User: How can an antibody grip a mostly helical surface where charged, polar and greasy side chains lie close together? The target is an FCD domain-containing protein from Nocardia, and the binder is an antibody Fv.

Target: MTWTELHQRTDIVHTVLARAQVDPNDPGLFAGLPDLDRLFGGVDGLLRALANRWDNHLRVKVEQAEFDGKTLVEAYLELAAEQPALRALLDAHTAIGQTTRDRALAR

Starting design: VH: EVQLLESGGGLVQPGGSLRLSCAASGFLIGIWLAMWVRQAPGKGLEWVSGIDSDENHQVYADSVKGRFTISRDNSKNTLYLQMNSLRAEDTAVYYCAYELKSLGSSDPTEIWGQGTMVTVSS VL: DIQMTQSPSTLSASVGDRVTITCRASQSVSDGVAWYQQKPGKAPKLLIYKASTLQSGVPSRFSGSGSGTEFTLTISSLQPDDFATYYCQQSKYNITFGQGTKVEIK

Co-folded model of the target and the binder:
């Protein structure tokens, strides 16, 4: 994989997040994404990559919350407020996004 | 106050190892592309390595492939460069950089550190 | 790898001069060229990307042109703040930089 391919993957992610900011249920949310199959293995691969990005950021938020005396729920809600398009996209399109939300909210 | 601060540079003998760190403040690194660029004293810029936002995809310049490893730890908001089997030609200032792109914007924003010096000499 | 060859290596100019720096790629890189400014002791700063698109916050006296293998950075009226070394960079493949052009103000 080249640096250009890493950049192309990032461009796809930002495109779908911008679309999801407007409407996470847009029927064209994943339409017209150049080289999606090669770069991600299709829409399912893209959704897995987005879920992994959320989990990485949530892990950081949880560690900070432990130092600050905050709960897991507070960490989740802070991240959801900071990245609402990503959360909305995952809630609408992945079982993994639903499972992560359910674990954060189950105290 | 978006900032990058490199550390871990120093004097090392040929064949030795160093680990450089790039600590980010003012933004979370986990969704941005990151890279290392080096500059030997009095010389031009040389791209060294890049990493994508999911920690699984690393790319390397041929001059460092197999000797250097780029990584990031999103929980510590820090980018790393592990440098093994160091050679005199690796002597340089090492910069870290991120490409930030806000939602709804087509223009990239690049954030660079001030660099850390690595000297490989007997 | 793609080689990027800049010319000149050093150039002396006065405030107000039009300055032109050229960069040649060893094979076509389409419009995948950026230009960077670096002042002594500082990190590089992005000026132009996609050959001709000016980065936000960069003065309009800077412009870029070219495609394929030949690229040009132009400073329309050199200012004292423009004393620096300039690098072209291709990103169509893995990143490679030109060797740099030092602009000296006299």
């Amino acid at each position: 994989m080249t640096w250009t391919e890493l950049h192309q993957r990032t461009d796809i992610v930002h495109t779908v997040l911008a679309r999801a900011q407007v409407d996470p249920n847009d029927p064209g949310l994943f339409a017209g994404l150049p080289d999606l199959d090669r770069l991600f293995g299709g829409v399912d691969g893209l959704l897995r990559a987005l879920a992994n990005r959320w989990d990485n950021h949530l892990r950081v938020k949880v560690e900070q919350a432990e130092f600050d005396g905050k709960t897991l729920v507070e960490a989740y809600l802070e991240l959801a407020a900071e990245q609402p398009a990503l959360r909305a996209l995952l809630d609408a399109h992945t079982a993994i996004g639903q499972t992560t939300r359910d674990r954060a909210l189950a105290r | 106050e978006v900032q990058l601060l490199e550390s871990g540079g120093g004097l090392v003998q040929p064949g030795g190892s160093l680990r450089l760190s790039c600590a980010a403040s003012g933004f979370l690194i986990g969704i941005w592309l990151a890279m290392w660029v080096r500059q030997a004293p009095g010389k031009g810029l040389e791209w060294v390595s890049g990493i994508d936002s999911d920690e699984n995809h690393q790319v390397y310049a041929d001059s460092v492939k197999g000797r250097f490893t780029i990584s990031r730890d999103n929980s510590k908001n820090t980018l790393y460069l592990q440098m093994n089997s160091l050679r005199a030609e690796d002597t340089a200032v090492y910069y870290c950089a991120y490409e930030l792109k806000s939602l709804g914007s087509s223009d990239p924003t690049e954030i660079w550190g001030q660099g850390t010096m690595v000297t490989v000499s007997s | 790898d793609i080689q990027m060859t800049q010319s000149p290596s050093t150039l002396s100019a006065s405030v107000g001069d039009r300055v032109t720096i050229t960069c040649r790629a060893s094979q076509s890189v389409s419009d995948g060229v950026a230009w960077y400014q670096q002042k002594p002791g500082k990190a590089p700063k992005l000026l132009i990307y996609k050959a001709s698109t000016l980065q936000s916050g960069v003065p309009s006296r800077f412009s870029g042109s070219g495609s394929g293998t030949e690229f040009t950075l132009t400073i329309s009226s050199l200012q004292p703040d423009d004393f620096a070394t300039y690098y072209c960079q291709q990103s169509k493949y893995n990143i490679t930089f030109g060797q740099g052009t030092k602009v000296e103000i006299k």

Expert: It has to cover nonpolar patches while giving partners to the polar groups it takes away from water. Every structure here is a computed model, and every binding outcome a prediction rather than a measurement. Numbering runs sequentially along each chain. Binder residues are marked VH or VL, and unmarked ones belong to the target. The best design so far is called the reference.

User: The starting design has no reliable pose, so VH Ile31, in CDR-H1, has no known contacts. What does VH Ile31→Asp do to predicted binding?

Expert: It strengthens it greatly, and this variant becomes the reference. VH Asp31 lies against Arg53, forms a salt bridge with it and hydrogen-bonds to the target's His57. A carboxylate probably anchors the loop between two polar partners that isoleucine cannot satisfy.

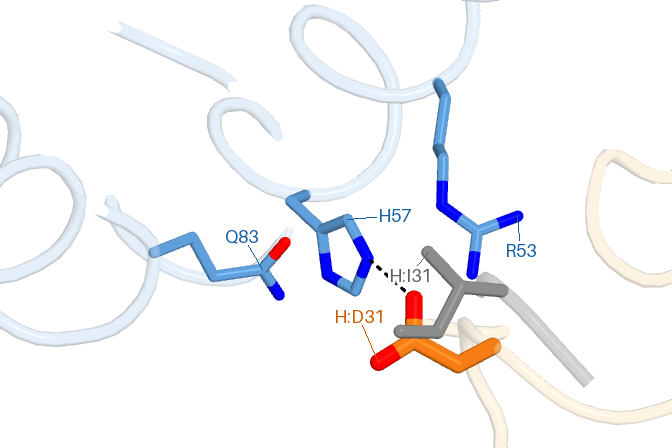
VH Ile31→Asp near target Arg53, His57 and Gln83, with the old side chain gray, the new one orange and target residues blue. In every panel, a dashed line is a polar contact in that particular model; the description keeps to bonds found in a majority of the models.

User: VH Ser53, in CDR-H2, only grazes the target's Arg53. Is VH Ser53→Tyr a predicted improvement?

Expert: No, it's on par, and the reference stays. The tyrosine rests against Arg53, and VH Glu99 gains contact with His7. Arg53 already has a charged partner, so a ring beside it may add little.

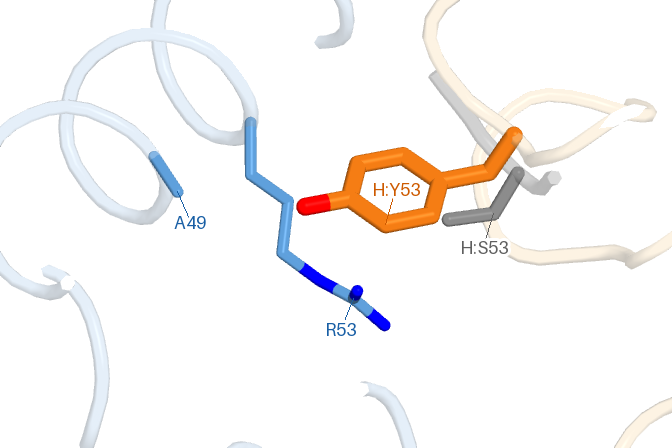
VH Ser53→Tyr with target Ala49 and Arg53.

User: VH Asp31 holds Arg53 and His57, while VH Met35 touches Trp3. Where does VH Asp31→Glu + VH Met35→Ile stand?

Expert: Behind the reference in predicted binding, with no dependable pose. Glutamate keeps the charge but may overreach, and branched isoleucine may fit Trp3 less well than flexible methionine. Either replacement could be responsible.

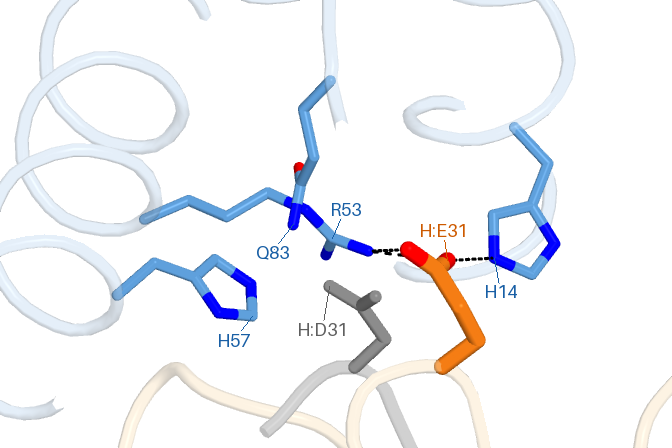
VH Asp31→Glu with target His14, Arg53, His57 and Gln83.

User: What does VH Asp31→Phe do to modelled binding, given the aspartate's bonds to Arg53 and His57?

Expert: It weakens it. The ring lies against His57 and Gln83, a hydrogen bond to Arg53 runs through backbone, and VH Ser53 also bonds to that arginine. These contacts apparently cannot repay the lost salt bridge.

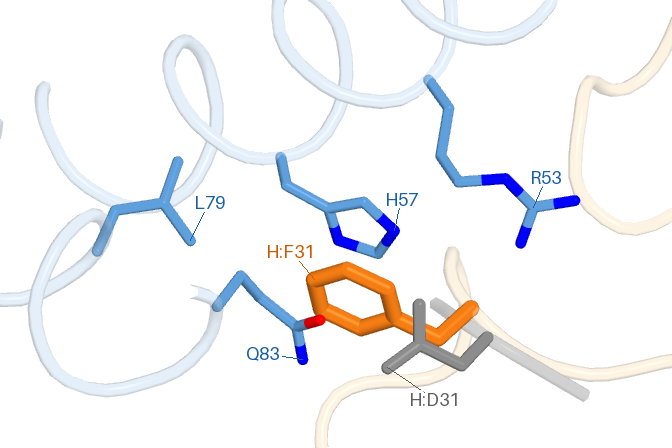
VH Asp31→Phe with target Arg53, His57, Leu79 and Gln83.

User: VH Leu33, in CDR-H1, nestles against Trp3, Leu6 and His7. Does VH Leu33→Asp improve on the reference?

Expert: No, the prediction is a large step backward, and the complex has no trustworthy pose. Burying a carboxylate against a largely nonpolar patch would mean stripping away its water for little return.

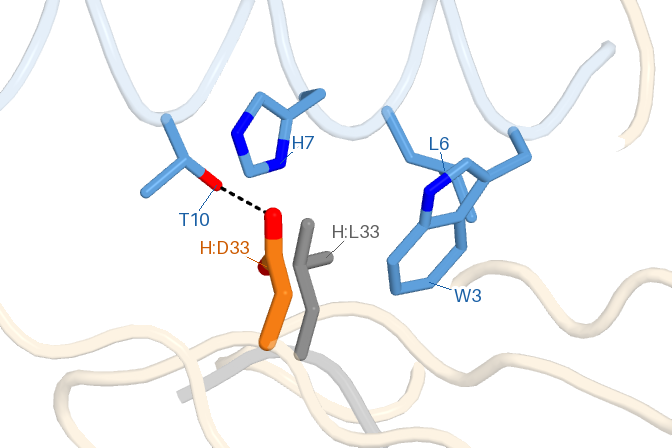
VH Leu33→Asp with target Trp3, Leu6, His7 and Thr10.

User: VH Leu103, in CDR-H3, touches Ala18. VL Asn94, in CDR-L3, touches Thr2 and hydrogen-bonds to the Trp3 backbone. Where does VH Leu103→Trp + VL Asn94→Ile fall?

Expert: Behind the reference, as modelled. The tryptophan reaches His14 as well as Ala18, but the isoleucine makes no lasting contact, and the backbone-to-backbone hydrogen bond between VL Tyr93 and Thr4 disappears. A looser hold on the target's N-terminus is a plausible cause, though the tryptophan may share the blame.

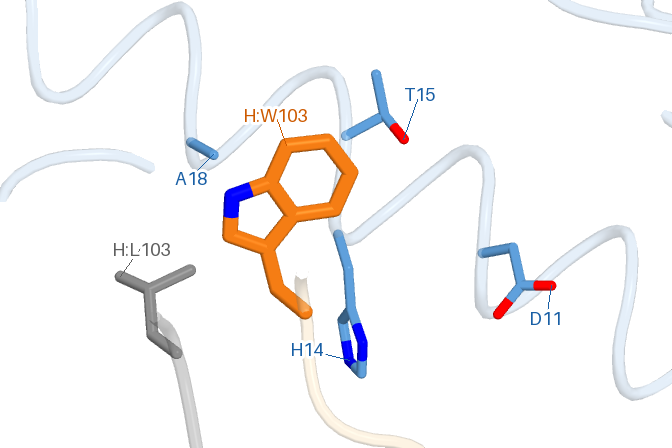
VH Leu103→Trp with target Asp11, His14, Thr15 and Ala18, the old binder laid onto the new pose.

User: Returning to VH Leu33 and its contacts with Trp3, Leu6 and His7, what does VH Leu33→His do?

Expert: It sharply weakens predicted binding and leaves the pose uncertain. A flat, polar ring is probably a poor substitute for leucine here, even without aspartate's charge.

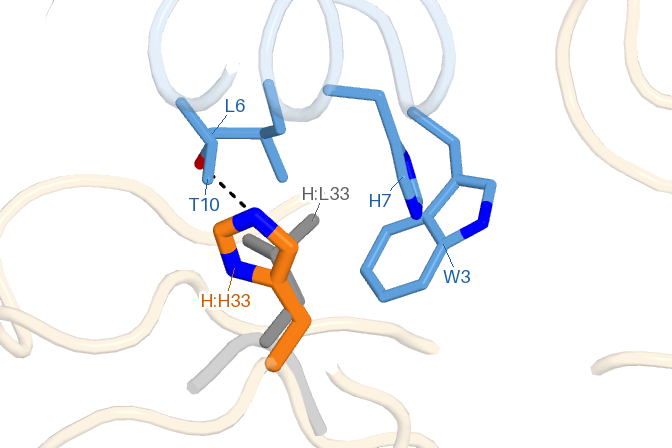
VH Leu33→His with target Trp3, Leu6, His7 and Thr10.

User: VL Asn94 sits against Thr2 and bonds to the Trp3 backbone. Is VL Asn94→Arg expected to bind better?

Expert: No, it's a major step backward, and no convincing pose emerges. Arginine can donate hydrogen bonds, but its long, charged side chain may be unable to reach the backbone from the same angle as a short amide.

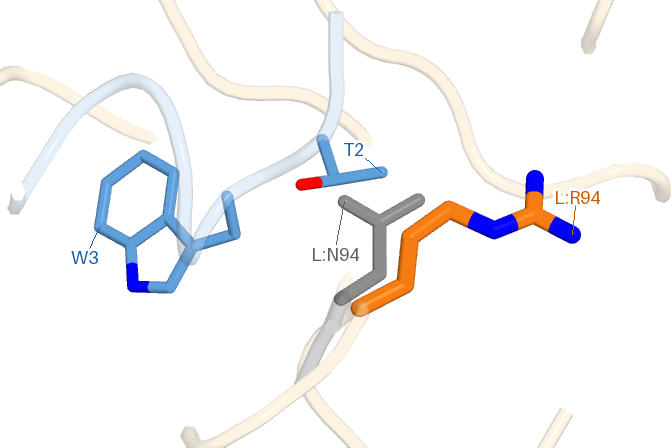
VL Asn94→Arg with target Thr2 and Trp3.

User: Next door, VL Tyr93 hydrogen-bonds to Thr4 through backbone. Where does VL Tyr93→Ser stand?

Expert: Ahead of the reference in predicted binding, so it takes over, carrying VH Asp31 along. The bonds to Thr4 persist, VH Glu99 gains contact with His7, and VH Lys101 gains a backbone hydrogen bond with His14. Removing the aromatic ring may let the two chains settle better against the target's first helix.

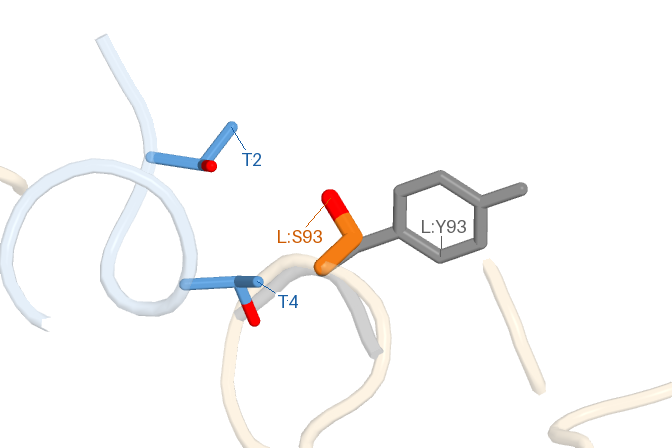
VL Tyr93→Ser with target Thr2 and Thr4.

User: In this reference, VH Leu33 still meets Trp3, Leu6 and His7. What does VH Leu33→His do here?

Expert: It again weakens predicted binding severely, though now there is a pose to inspect. Histidine touches Trp3, His7 and Thr10, hydrogen-bonding to the last, but loses Leu6. VH Trp47 gains contact with Trp3 and VH Asp54 pairs with Arg53, while VH Val59 leaves Met1 and VH Ser75 loses its bond to Glu63. The new polar contacts seem a poor trade for leucine's fit.

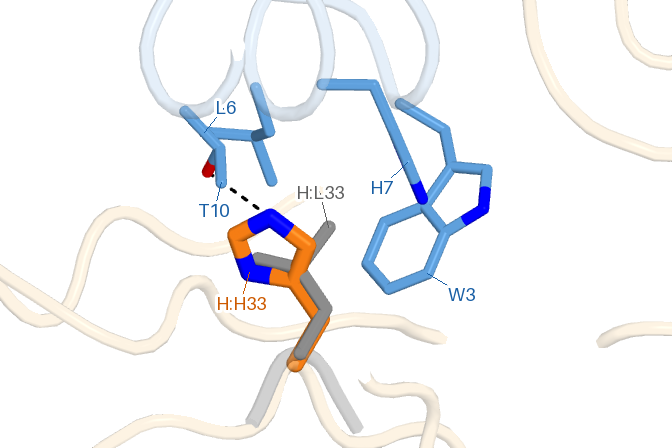
VH Leu33→His in the VL Ser93 background, with target Trp3, Leu6, His7 and Thr10.

User: VH Val59, in CDR-H2, covers Met1, Thr2, Trp3 and Leu6. VH Lys101, in CDR-H3, has a salt bridge with Asp11 and a backbone hydrogen bond with His14. Is VH Val59→Ile + VH Lys101→Arg an improvement?

Expert: No, it's predicted to be a long step backward. Both new residues keep the same partners, so the contacts don't explain the drop or show which replacement matters. Even conservative replacements can be costly.

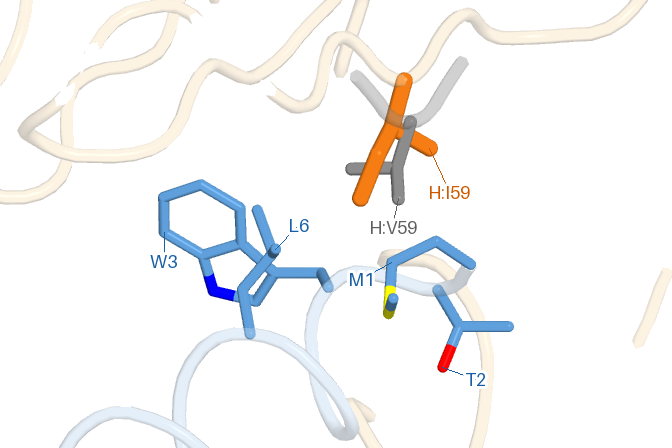
VH Val59→Ile with target Met1, Thr2, Trp3 and Leu6.

User: VH Leu103 now lies against His14 and Leu17. Where does VH Leu103→Tyr come out?

Expert: Behind the reference in the predictions. Tyrosine touches the same residues, so its extra size brings no new partner. Together with the tryptophan variant, this hints that a bulky ring suits the spot less well than leucine.

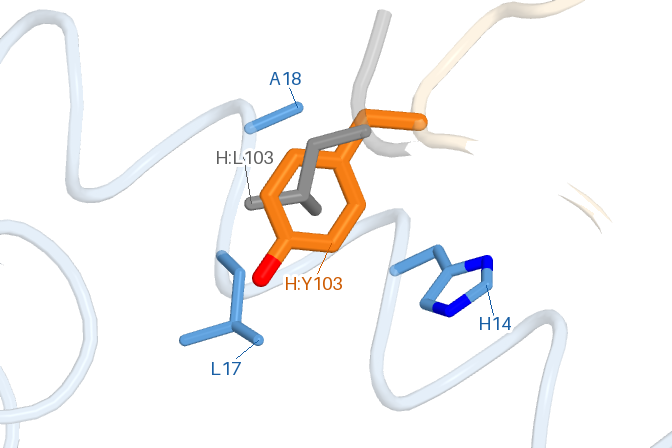
VH Leu103→Tyr with target His14, Leu17 and Ala18.

User: VH Gly30, in CDR-H1, just brushes the target's His57, and VL Lys92, in CDR-L3, makes a backbone hydrogen bond with Thr4. What does VH Gly30→Val + VL Lys92→Ala do?

Expert: It greatly strengthens predicted binding, and both replacements join the reference. Valine fits against Asn56, His57 and Val60, while alanine keeps the Thr4 bond. VH Leu28 reaches Val60, and VH Asp52 and VH Asp54 form salt bridges with Arg9. VH His57 leaves Leu6, and VH Ser75 loses its bond to Glu63. Filling the space beside glycine is a plausible explanation, but removing the lysine may also contribute.

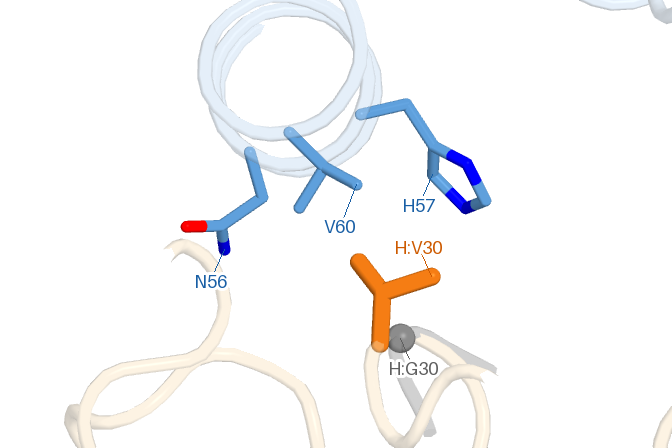
VH Gly30→Val with target Asn56, His57 and Val60.

User: VH Asp31 retains its salt bridge with Arg53 and hydrogen bond to His57. Is VH Asp31→Asn better than this reference?

Expert: No, it's a large predicted setback. Asparagine hydrogen-bonds to both residues but cannot form a salt bridge. VH Leu28 also loses Val60 and VH Asp54 loses Arg9, although VH Ser75 regains Glu63. Since the two side chains have nearly the same shape, charge is the likely difference.

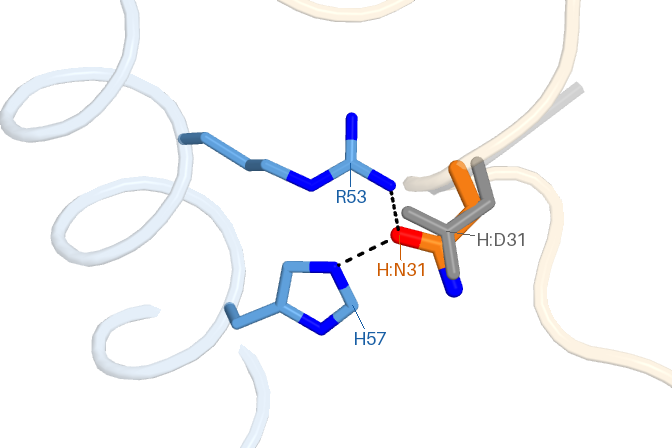
VH Asp31→Asn with target Arg53 and His57.

User: VH Val30 sits against Asn56, His57 and Val60. Where does VH Val30→Met stand?

Expert: Far behind the reference in modelled binding. Methionine touches the same residues, but VH Leu28 loses contact with Val60. The longer, floppier side chain may keep the loop from seating as closely.

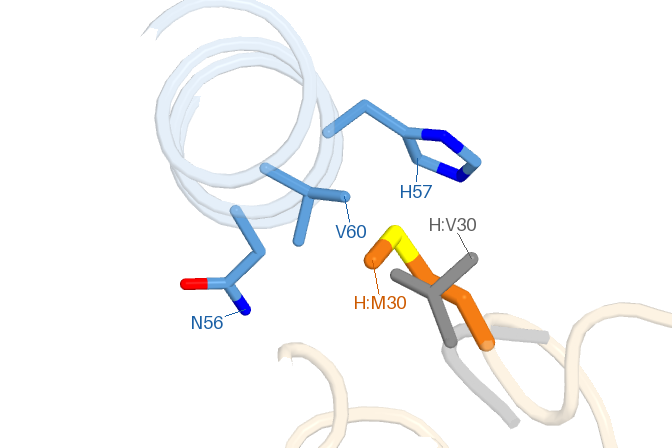
VH Val30→Met with target Asn56, His57 and Val60.

User: What does VH Asp31→Ser do, in place of the aspartate that bonds to Arg53 and His57?

Expert: It weakens predicted binding substantially. Serine keeps only the His57 hydrogen bond. VH Val30 loses Val60 and both CDR-H2 salt bridges to Arg9 go, while VH Ser75 picks up Glu63 and VH Leu103 touches Ala18. The pairing with Arg53 seems to help position the neighboring contacts too.

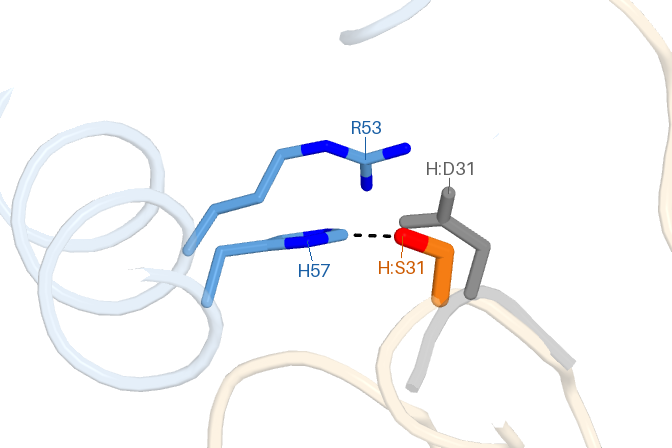
VH Asp31→Ser with target Arg53 and His57.

User: VH Leu33 contacts Trp3, Leu6 and His7, and VH Asp54 pairs with Arg9. Is VH Leu33→Phe + VH Asp54→Tyr an improvement?

Expert: No, the prediction is much worse. Phenylalanine keeps leucine's partners and adds Thr10, while tyrosine lies against Arg53 and hydrogen-bonds to it. Arg9 loses both aspartates and its contact with VH His57, pairing with VH Glu55 instead. VH His57 moves to Leu6, and VH Val59 leaves Met1. Crowding by phenylalanine, the lost negative charge, or both could account for the decline.

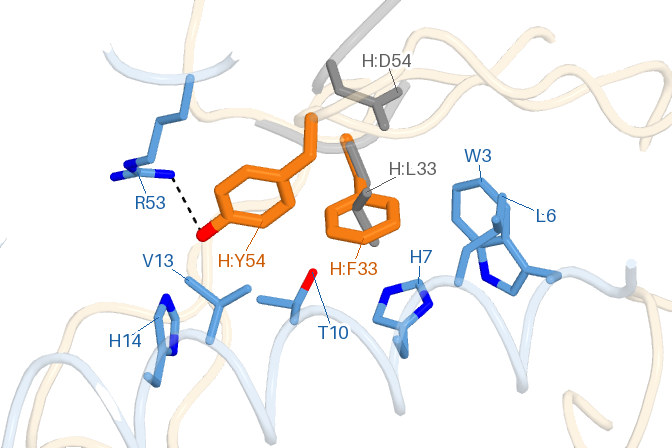
VH Leu33→Phe + VH Asp54→Tyr with target Trp3, Leu6, His7, Thr10, Val13, His14 and Arg53.

User: VL Ser93 holds Thr4 through backbone hydrogen bonds. Where does VL Ser93→Leu stand?

Expert: Level with the reference in predicted binding, so serine stays. Leucine keeps those bonds and adds a backbone-to-backbone one with Trp3. The main chain appears to do the work here, which would explain why such different side chains serve equally, although tyrosine fares worse than serine.

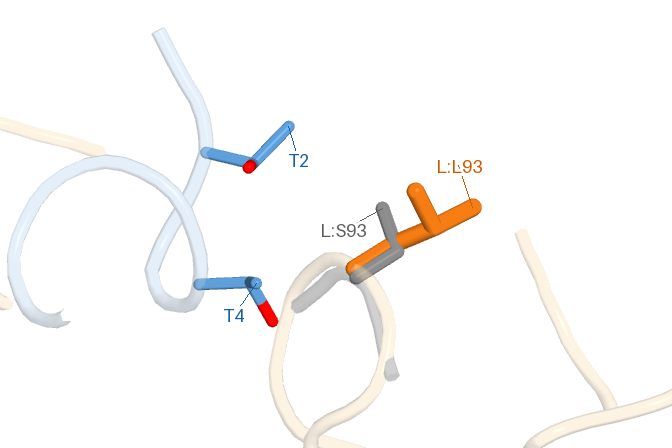
VL Ser93→Leu with target Thr2 and Thr4.

User: Which design is best overall, and what does this target want from a binder?

Expert: The best carries VH Gly30→Val + VH Ile31→Asp + VL Lys92→Ala + VL Tyr93→Ser. It has a confidently modelled interface and is predicted to bind far better than the starting design.

Final design: VH: EVQLLESGGGLVQPGGSLRLSCAASGFLIVDWLAMWVRQAPGKGLEWVSGIDSDENHQVYADSVKGRFTISRDNSKNTLYLQMNSLRAEDTAVYYCAYELKSLGSSDPTEIWGQGTMVTVSS VL: DIQMTQSPSTLSASVGDRVTITCRASQSVSDGVAWYQQKPGKAPKLLIYKASTLQSGVPSRFSGSGSGTEFTLTISSLQPDDFATYYCQQSASNITFGQGTKVEIK

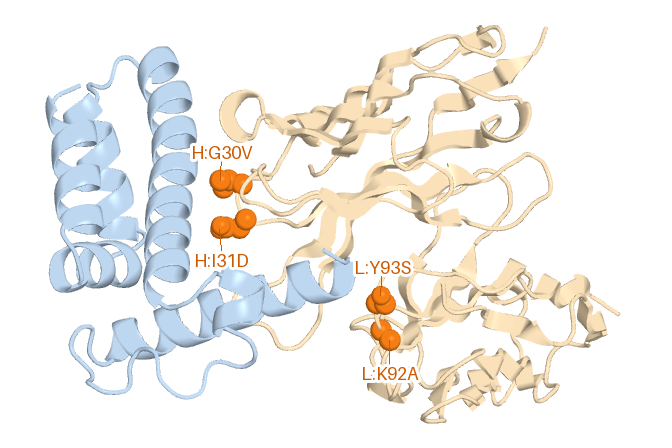
The whole final complex, with the target pale blue, the binder pale orange and side chains that differ from the start as orange spheres.

The predictions favor a short, negatively charged side chain at VH 31, where aspartate engages Arg53 and the target's His57. Beside it, they favor compact valine at VH 30, sharing Val60 with VH Leu28. Acidic CDR-H2 residues meet other target arginines, with VH Asp52 and VH Asp54 at Arg9 and VH Glu55 at Arg59, though their individual worth is not isolated.

Around Trp3, the models favor nonpolar cover from VH Leu33, VH Met35, VH Trp47, VH Val59 and VL Ile95, with leucine at VH 33 the best supported. VL 91 to 93 hold Thr4 through backbone hydrogen bonds, and VL Asn94 supplies a short amide for the Trp3 backbone. VH Glu99 and VH Lys101 add hydrogen bonds with His7 and His14.

The predictions argue against losing the charge at VH 31, putting polar side chains at VH 33, using long side chains at VH 30 or VL 94, and placing aromatic rings at VH 103 or VL 93. They favor matched charge and close fit over added bulk.